A nanobody against the sporulation protein YabP

A phenylalanine on a beta strand is the landmark of this site on YabP, a sporulation protein from Bacillales. Aliphatic and polar side chains surround it, and the strand's backbone is open to hydrogen bonding. All structures and binding outcomes here are computed, with no affinity measurements to back them.

Target sequence: MNDQGRGKPQEIKLYSRKLLEISGVNNVESFDSEEFQLQTELGRLVIRGQNLHIKNLDLEQGFVAIEGTVHALSYLNPGTQTKSKGLIGKLLR

Starting nanobody, numbered sequentially along the chain: QVQLQESGGGLVQAGDSLRLSCAASGRTSSIKTMGWFRQAPGKEREFVAGILLEIGNTHYADFVKGRFTISRDNVKNTVYLQMNSLKPEDTAVYYCAAHTKNRLYKSADEYDYWGQGTQVTVSS

Here is the predicted structure of the unmutated complex.
């Protein structure tokens, strides 16, 4: 629950596809009801689902809890992150 | 629509502090992200700091190095930029910007709403 969580292996716990707990989170890059993008020590983590919302957030301890129906979790390579940003920007314009 | 009004700029000495404010009005429930940019003469507008209004997490440009703090007051629909240890190179017009998505954008092209800017001048 303190600074000892930095540099430790990231843990992801998913309960019944409805509650997702993630440690090792450095920041929240973006979120909406269908997608979260988290900055983590292991790269950007993308969570896709339905009716997603933040249950708990403690970025000092690197913890995020997300509720909703979880469909997928994916780590992104650096090149993929660039493409995803461009696509989102084009769709909003 | 959303209107953004900056205030708090002025002339200060190197080493001084200054607090900028940005009040949002209109359909403020539609904005999810606010940020500060700055533009010195002859240079491109550059990202300074951003905040996701719902959860309060922030991001800063590398040149800030802990000297500036962005914060929010959701009751007043206002964000602030506390600028400490000001340097002459911080001299610029500072702009408040906003967007309707929960995303920490760092590019000016991603922001939909802009204030008119407030001048900050830091003398030696």
């Amino acid at each position: 629950m303190n600074d000892q969580g930095r540099g430790k292996p990231q843990e992801i716990k998913l309960y019944s596809r409805k509650l997702l707990e993630i440690s090792g989170v450095n920041n929240v890059e973006s979120f909406d009801s269908e997608e979260f993008q988290l900055q983590t020590e292991l790269g950007r983590l993308v969570i896709r689902g339905q009716n997603l919302h933040i249950k708990n957030l403690d970025l000092e301890q690197g913890f995020v809890a997300i509720e909703g129906t979880v469909h997928a979790l994916s780590y992104l390579n650096p090149g993929t992150q660039t493409k995803s940003k461009g696509l989102i920007g084009k769709l909003l314009r | 629509q959303v209107q953004l009004q900056e205030s708090g700029g002025g002339l200060v000495q190197a080493g001084d502090s200054l607090r900028l404010s940005c009040a949002a009005s209109g359909r403020t429930s539609s904005i999810k992200t606010m940020g500060w940019f700055r533009q010195a003469p002859g240079k491109e507008r550059e990202f300074v700091a951003g905040i996701l209004l719902e959860i309060g997490n922030t991001h800063y440009a590398d040149f800030v190095k802990g000297r500036f703090t962005i914060s929010r007051d959701n009751v007043k629909n206002t964000v602030y930029l506390q600028m400490n240890s000001l340097k002459p190179e911080d001299t610029a017009v500072y702009y408040c910007a906003a967007h309707t998505k929960n995303r920490l954008y760092k590019s000016a092209d991603e922001y939909d709403y802009w204030g008119q800017g407030t001048q900050v001048t830091v003398s030696s």

From CDR2, the nanobody's Leu52, Glu54 and Ile55 rest against target Phe31, while its Asn57 and Thr58 hydrogen-bond to target Asn27. From CDR3, Asn102, Arg103 and Leu104 run alongside target Glu29 to Phe31. Each mutant carries one swap in the nanobody and is compared with the template, the best design up to that point.

Swapping lysine 101 to valine is predicted to be tolerated, with no real gain or loss. Neither side chain at this CDR3 position keeps in touch with the target. The pose shifts and nanobody Arg103 loses its hydrogen bond to target Ser30, apparently at little cost. The template keeps its lysine.

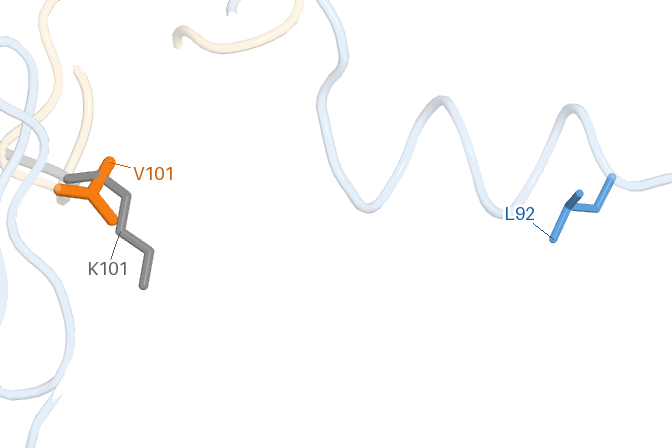
Lysine 101 to valine near target Leu92, with the old side chain gray, the new one orange and target residues blue. These views use one predicted model apiece and draw its polar contacts as dashes; the discussion ignores those that don't recur across predictions.

Asparagine 57 to phenylalanine is computed to be highly unfavorable. The asparagine hydrogen-bonds to target Asn27 and to the backbone of target Val28, whereas the mutant cannot be placed reliably on the target. A phenyl ring can make neither bond, and its bulk probably adds to the trouble.

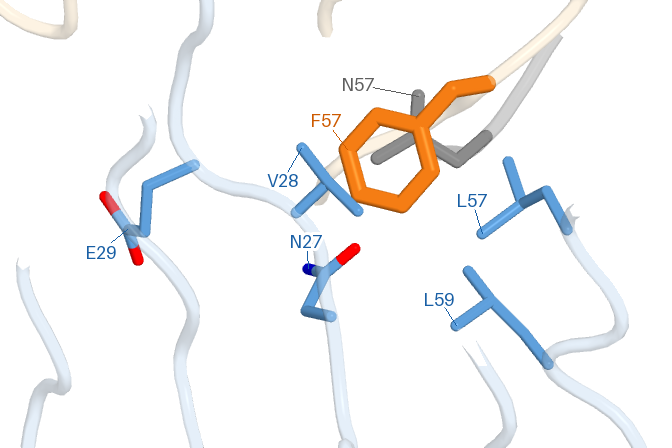
Asparagine 57 to phenylalanine, with target Asn27, Val28, Glu29, Leu57 and Leu59.

Changing leucine 104 to isoleucine is predicted to be very damaging. The leucine's backbone hydrogen-bonds to that of target Glu29, but isoleucine holds no lasting contact. The nanobody moves, and its Leu52, Thr58 and Arg103 lose their contacts with target Phe31, Asn27 and Ser30, respectively. Isoleucine branches right beside the backbone, which may hinder the close approach that the bond needs.

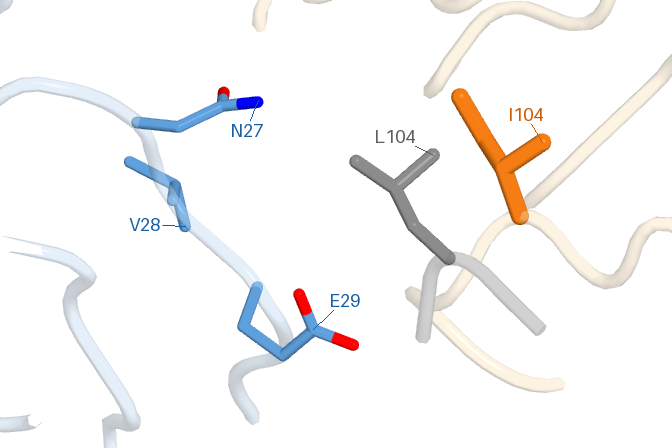
Leucine 104 to isoleucine, with target Asn27, Val28 and Glu29.

For isoleucine 55 to arginine, the computed effect is strongly unfavorable. The isoleucine nestles among target Val28, Phe31, Ile54 and Leu57, and with arginine no dependable complex emerges. This hydrophobic patch likely offers nothing to compensate a buried charge.

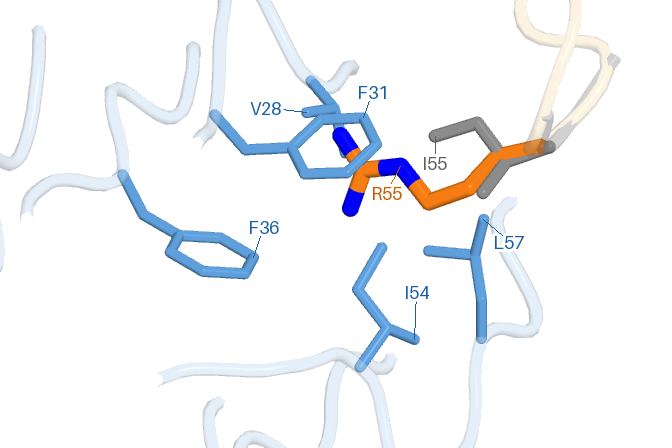
Isoleucine 55 to arginine, overlaid on the template's pose, with target Val28, Phe31, Phe36, Ile54 and Leu57.

Serine 107 to leucine is predicted to be advantageous. This CDR3 position has no persistent target contact before or after the swap. The pose shifts and nanobody Arg103 gives up its hydrogen bond to target Ser30, so the contacts do not explain the gain. The mutant becomes the template, and Leu107 is carried forward.

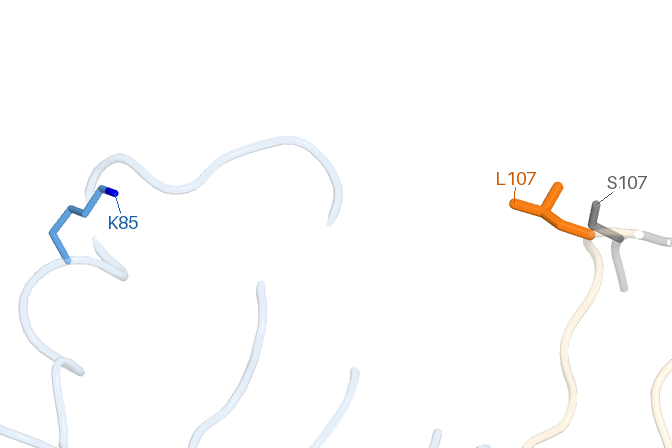
Serine 107 to leucine, with target Lys85.

Replacing asparagine 102 with tyrosine is computed to be severely unfavorable. The asparagine lies against target Phe31, and their backbones share a hydrogen bond. With tyrosine the binding mode becomes uncertain, perhaps because the ring is too large for a spot where the two chains run so close.

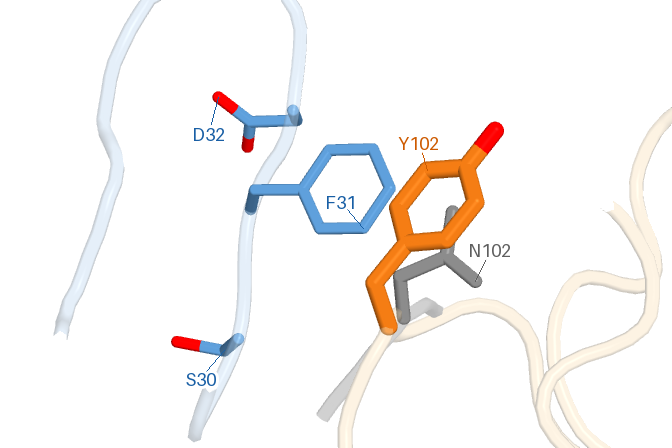
Asparagine 102 to tyrosine, with target Ser30, Phe31 and Asp32.

Asparagine 102 to histidine is predicted to be heavily damaging. Histidine keeps both the backbone bond and the packing with target Phe31, but nanobody Glu54 loses touch with that residue. The ring may disturb how the two loops share Phe31, though this visible change seems small for so large a penalty.

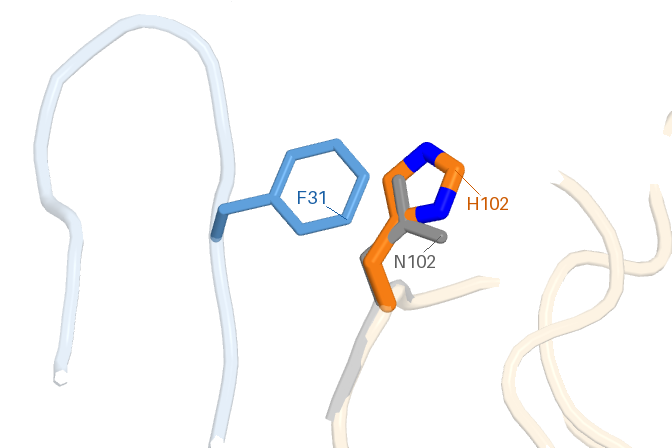
Asparagine 102 to histidine, with the template overlaid on the mutant's pose and target Phe31 drawn.

Isoleucine 55 to serine is computed to be very unfavorable. The packing against target Val28, Phe31, Ile54 and Leu57 gives way to a complex with no trustworthy pose. Serine is small and polar, and presumably leaves the patch uncovered.

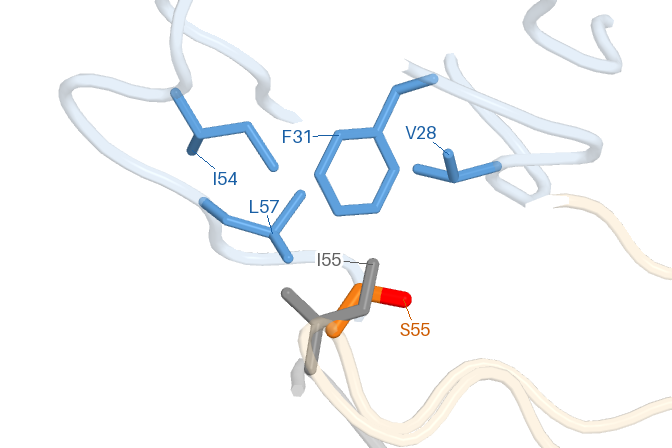
Isoleucine 55 to serine, overlaid on the template's pose, with target Val28, Phe31, Ile54 and Leu57.

With asparagine 57 to tyrosine, the predicted effect is severely damaging. In the current template the asparagine touches target Leu59 as well as bonding to Asn27 and Val28. The mutant finds no convincing placement. Tyrosine can hydrogen-bond, but its hydroxyl probably sits too far out to stand in for the short amide.

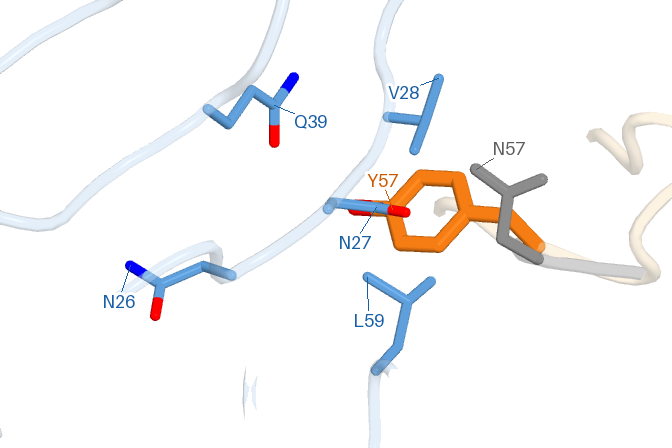
Asparagine 57 to tyrosine, overlaid on the template's pose, with target Asn26, Asn27, Val28, Gln39 and Leu59.

The swap of isoleucine 55 to asparagine is computed to be strongly unfavorable. The model no longer settles on a pose, so the fit against the target's hydrophobic patch is gone. Asparagine is near isoleucine in size, which suggests that polarity is the fault it shares with serine and arginine here.

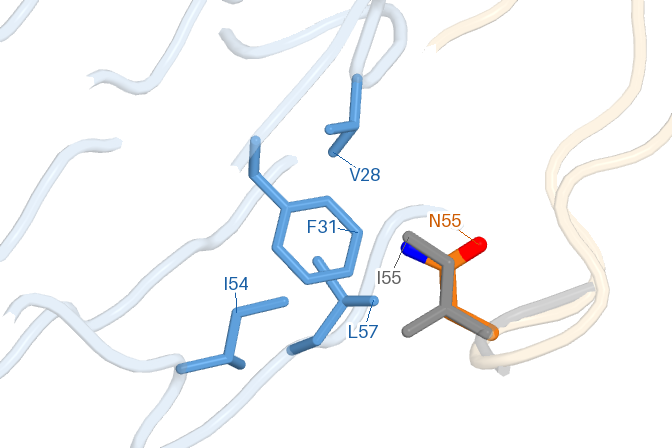
Isoleucine 55 to asparagine, overlaid on the template's pose, with target Val28, Phe31, Ile54 and Leu57.

Leucine 52 to arginine is predicted to be highly damaging. The leucine leans on target Phe31, while the mutant's position on the target is left in doubt. Arginine can stack on aromatic rings, but here its length and charge probably suit the space less well than a compact hydrocarbon.

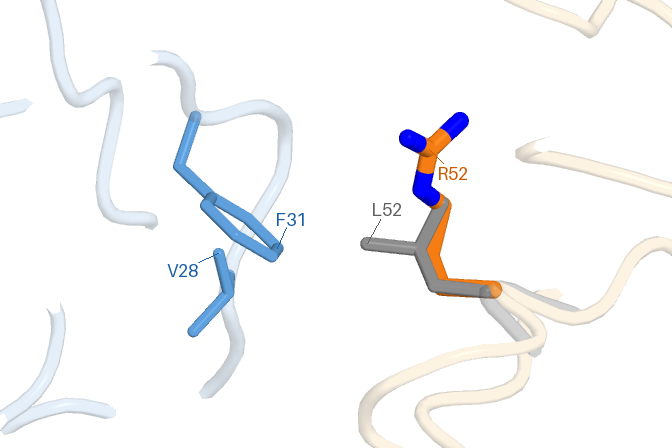
Leucine 52 to arginine, overlaid on the template's pose, with target Val28 and Phe31.

Turning asparagine 57 to valine is computed to be unfavorable. Valine still touches target Leu59 but forfeits the hydrogen bonds to Asn27 and Val28. In the shifted pose, nanobody Leu52 meets target Val28, and nanobody His59 lies against target Asn27 and bonds to the Val28 backbone. These substitutes, along with valine's small size, may explain why it costs less than the aromatic swaps.

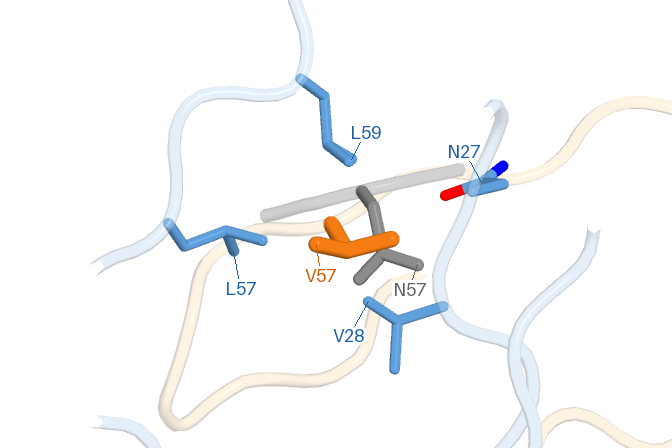
Asparagine 57 to valine, with target Asn27, Val28, Leu57 and Leu59.

Asparagine 102 to tryptophan is predicted to be very damaging. In place of the backbone bond and packing at target Phe31, there is no credible docked arrangement. Together with tyrosine and histidine, this suggests that the position has little room for a ring.

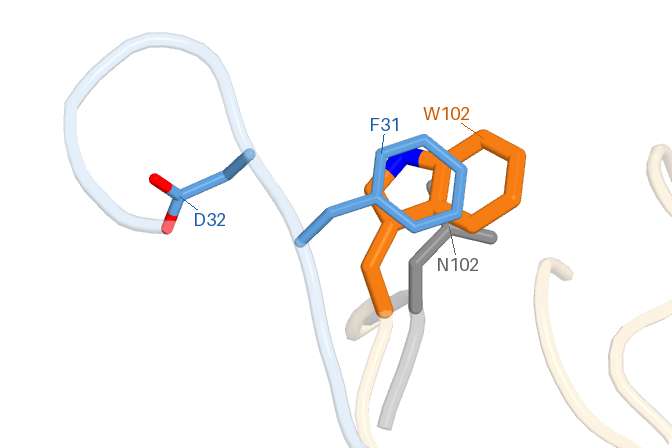
Asparagine 102 to tryptophan, overlaid on the template's pose, with target Phe31 and Asp32.

For leucine 104 to proline, the computed outcome is highly unfavorable. The backbone bond to target Glu29 disappears, and proline only grazes that residue. The nanobody shifts so that its His59 bonds to the target's Val28 backbone and contacts Glu29, without making up the loss. Proline has no backbone NH and restricts the chain's shape, either of which could spoil the pairing.

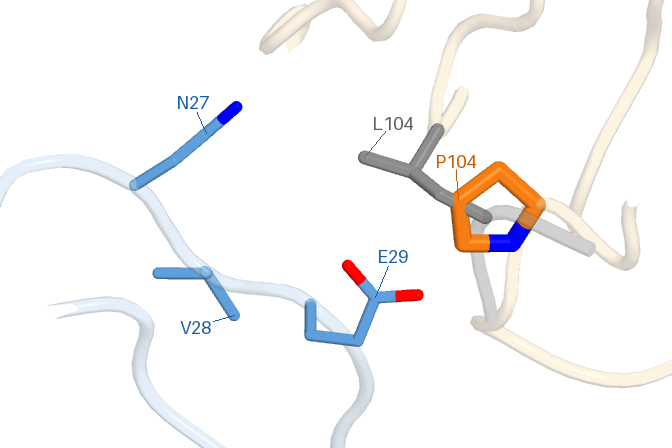
Leucine 104 to proline, with target Asn27, Val28 and Glu29.

Swapping asparagine 102 to arginine is predicted to be damaging. Arginine preserves the backbone bond and the packing at target Phe31, so the contacts leave the decline unexplained. Its flexible chain may adapt better than the rings, which cost more, while still fitting less well than asparagine.

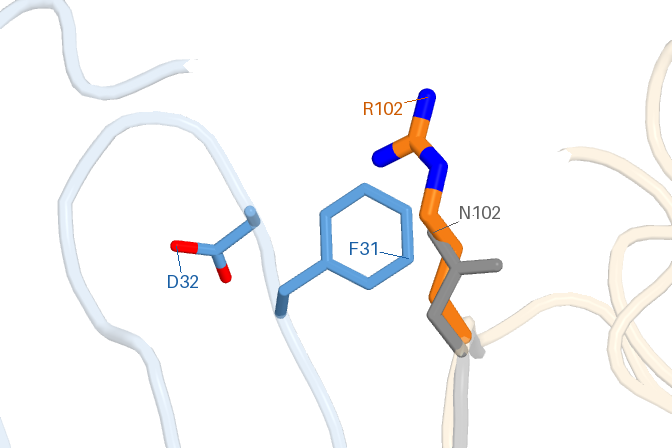
Asparagine 102 to arginine, with the template overlaid on the mutant's pose and target Phe31 and Asp32 drawn.

Leucine 104 to phenylalanine is computed to be favorable. The backbone bond to target Glu29 survives, and the new residue also packs against Glu29, plausibly covering the hydrocarbon part of its side chain. Like leucine, and unlike isoleucine or proline, phenylalanine leaves the backbone unencumbered. This mutant becomes the template.

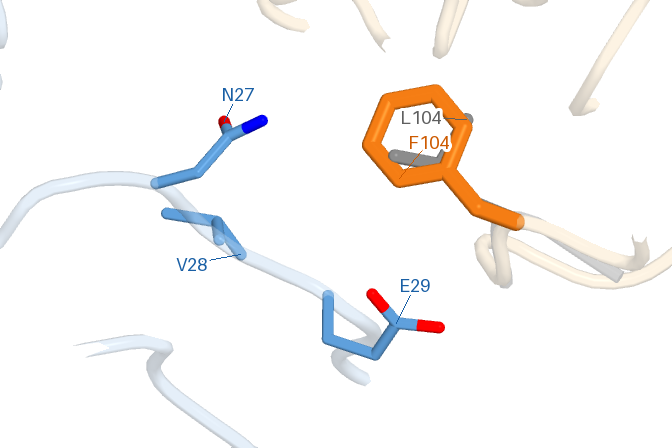
Leucine 104 to phenylalanine, with target Asn27, Val28 and Glu29.

The best design overall combines serine 107 to leucine with leucine 104 to phenylalanine, and is predicted to bind better than the starting nanobody. Its confidently modelled interface includes salt bridges from nanobody Arg103 to target Glu35 and from nanobody Lys106 to target Glu29, although Arg103 remains near the like charge of target Arg44.

Final sequence: QVQLQESGGGLVQAGDSLRLSCAASGRTSSIKTMGWFRQAPGKEREFVAGILLEIGNTHYADFVKGRFTISRDNVKNTVYLQMNSLKPEDTAVYYCAAHTKNRFYKLADEYDYWGQGTQVTVSS

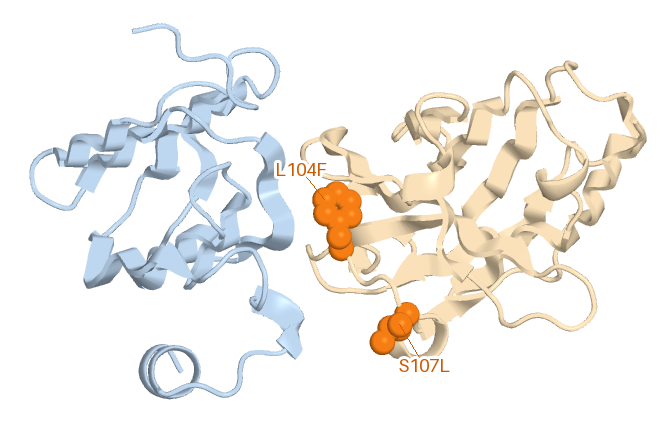
The whole final complex, with the target pale blue, the nanobody pale orange and the side chains that differ from the start as orange spheres.

Against this target, the predictions favor a binder that covers the hydrophobic patch around Phe31 and hydrogen-bonds along the strand from Asn27 to Phe31. In CDR2, that means nonpolar side chains like Ile55 and Leu52 on the patch, and the short amide of Asn57 for target Asn27 and the Val28 backbone. In CDR3, it means a compact Asn102 paired with target Phe31, and a residue at 104 that keeps the backbone bond to target Glu29, with phenylalanine the best of those tried. Leucine is preferred to serine at 107, for reasons the contacts do not reveal. The predictions argue against polar or charged residues at 55, arginine at 52, rings or valine at 57, rings or arginine at 102, and isoleucine or proline at 104.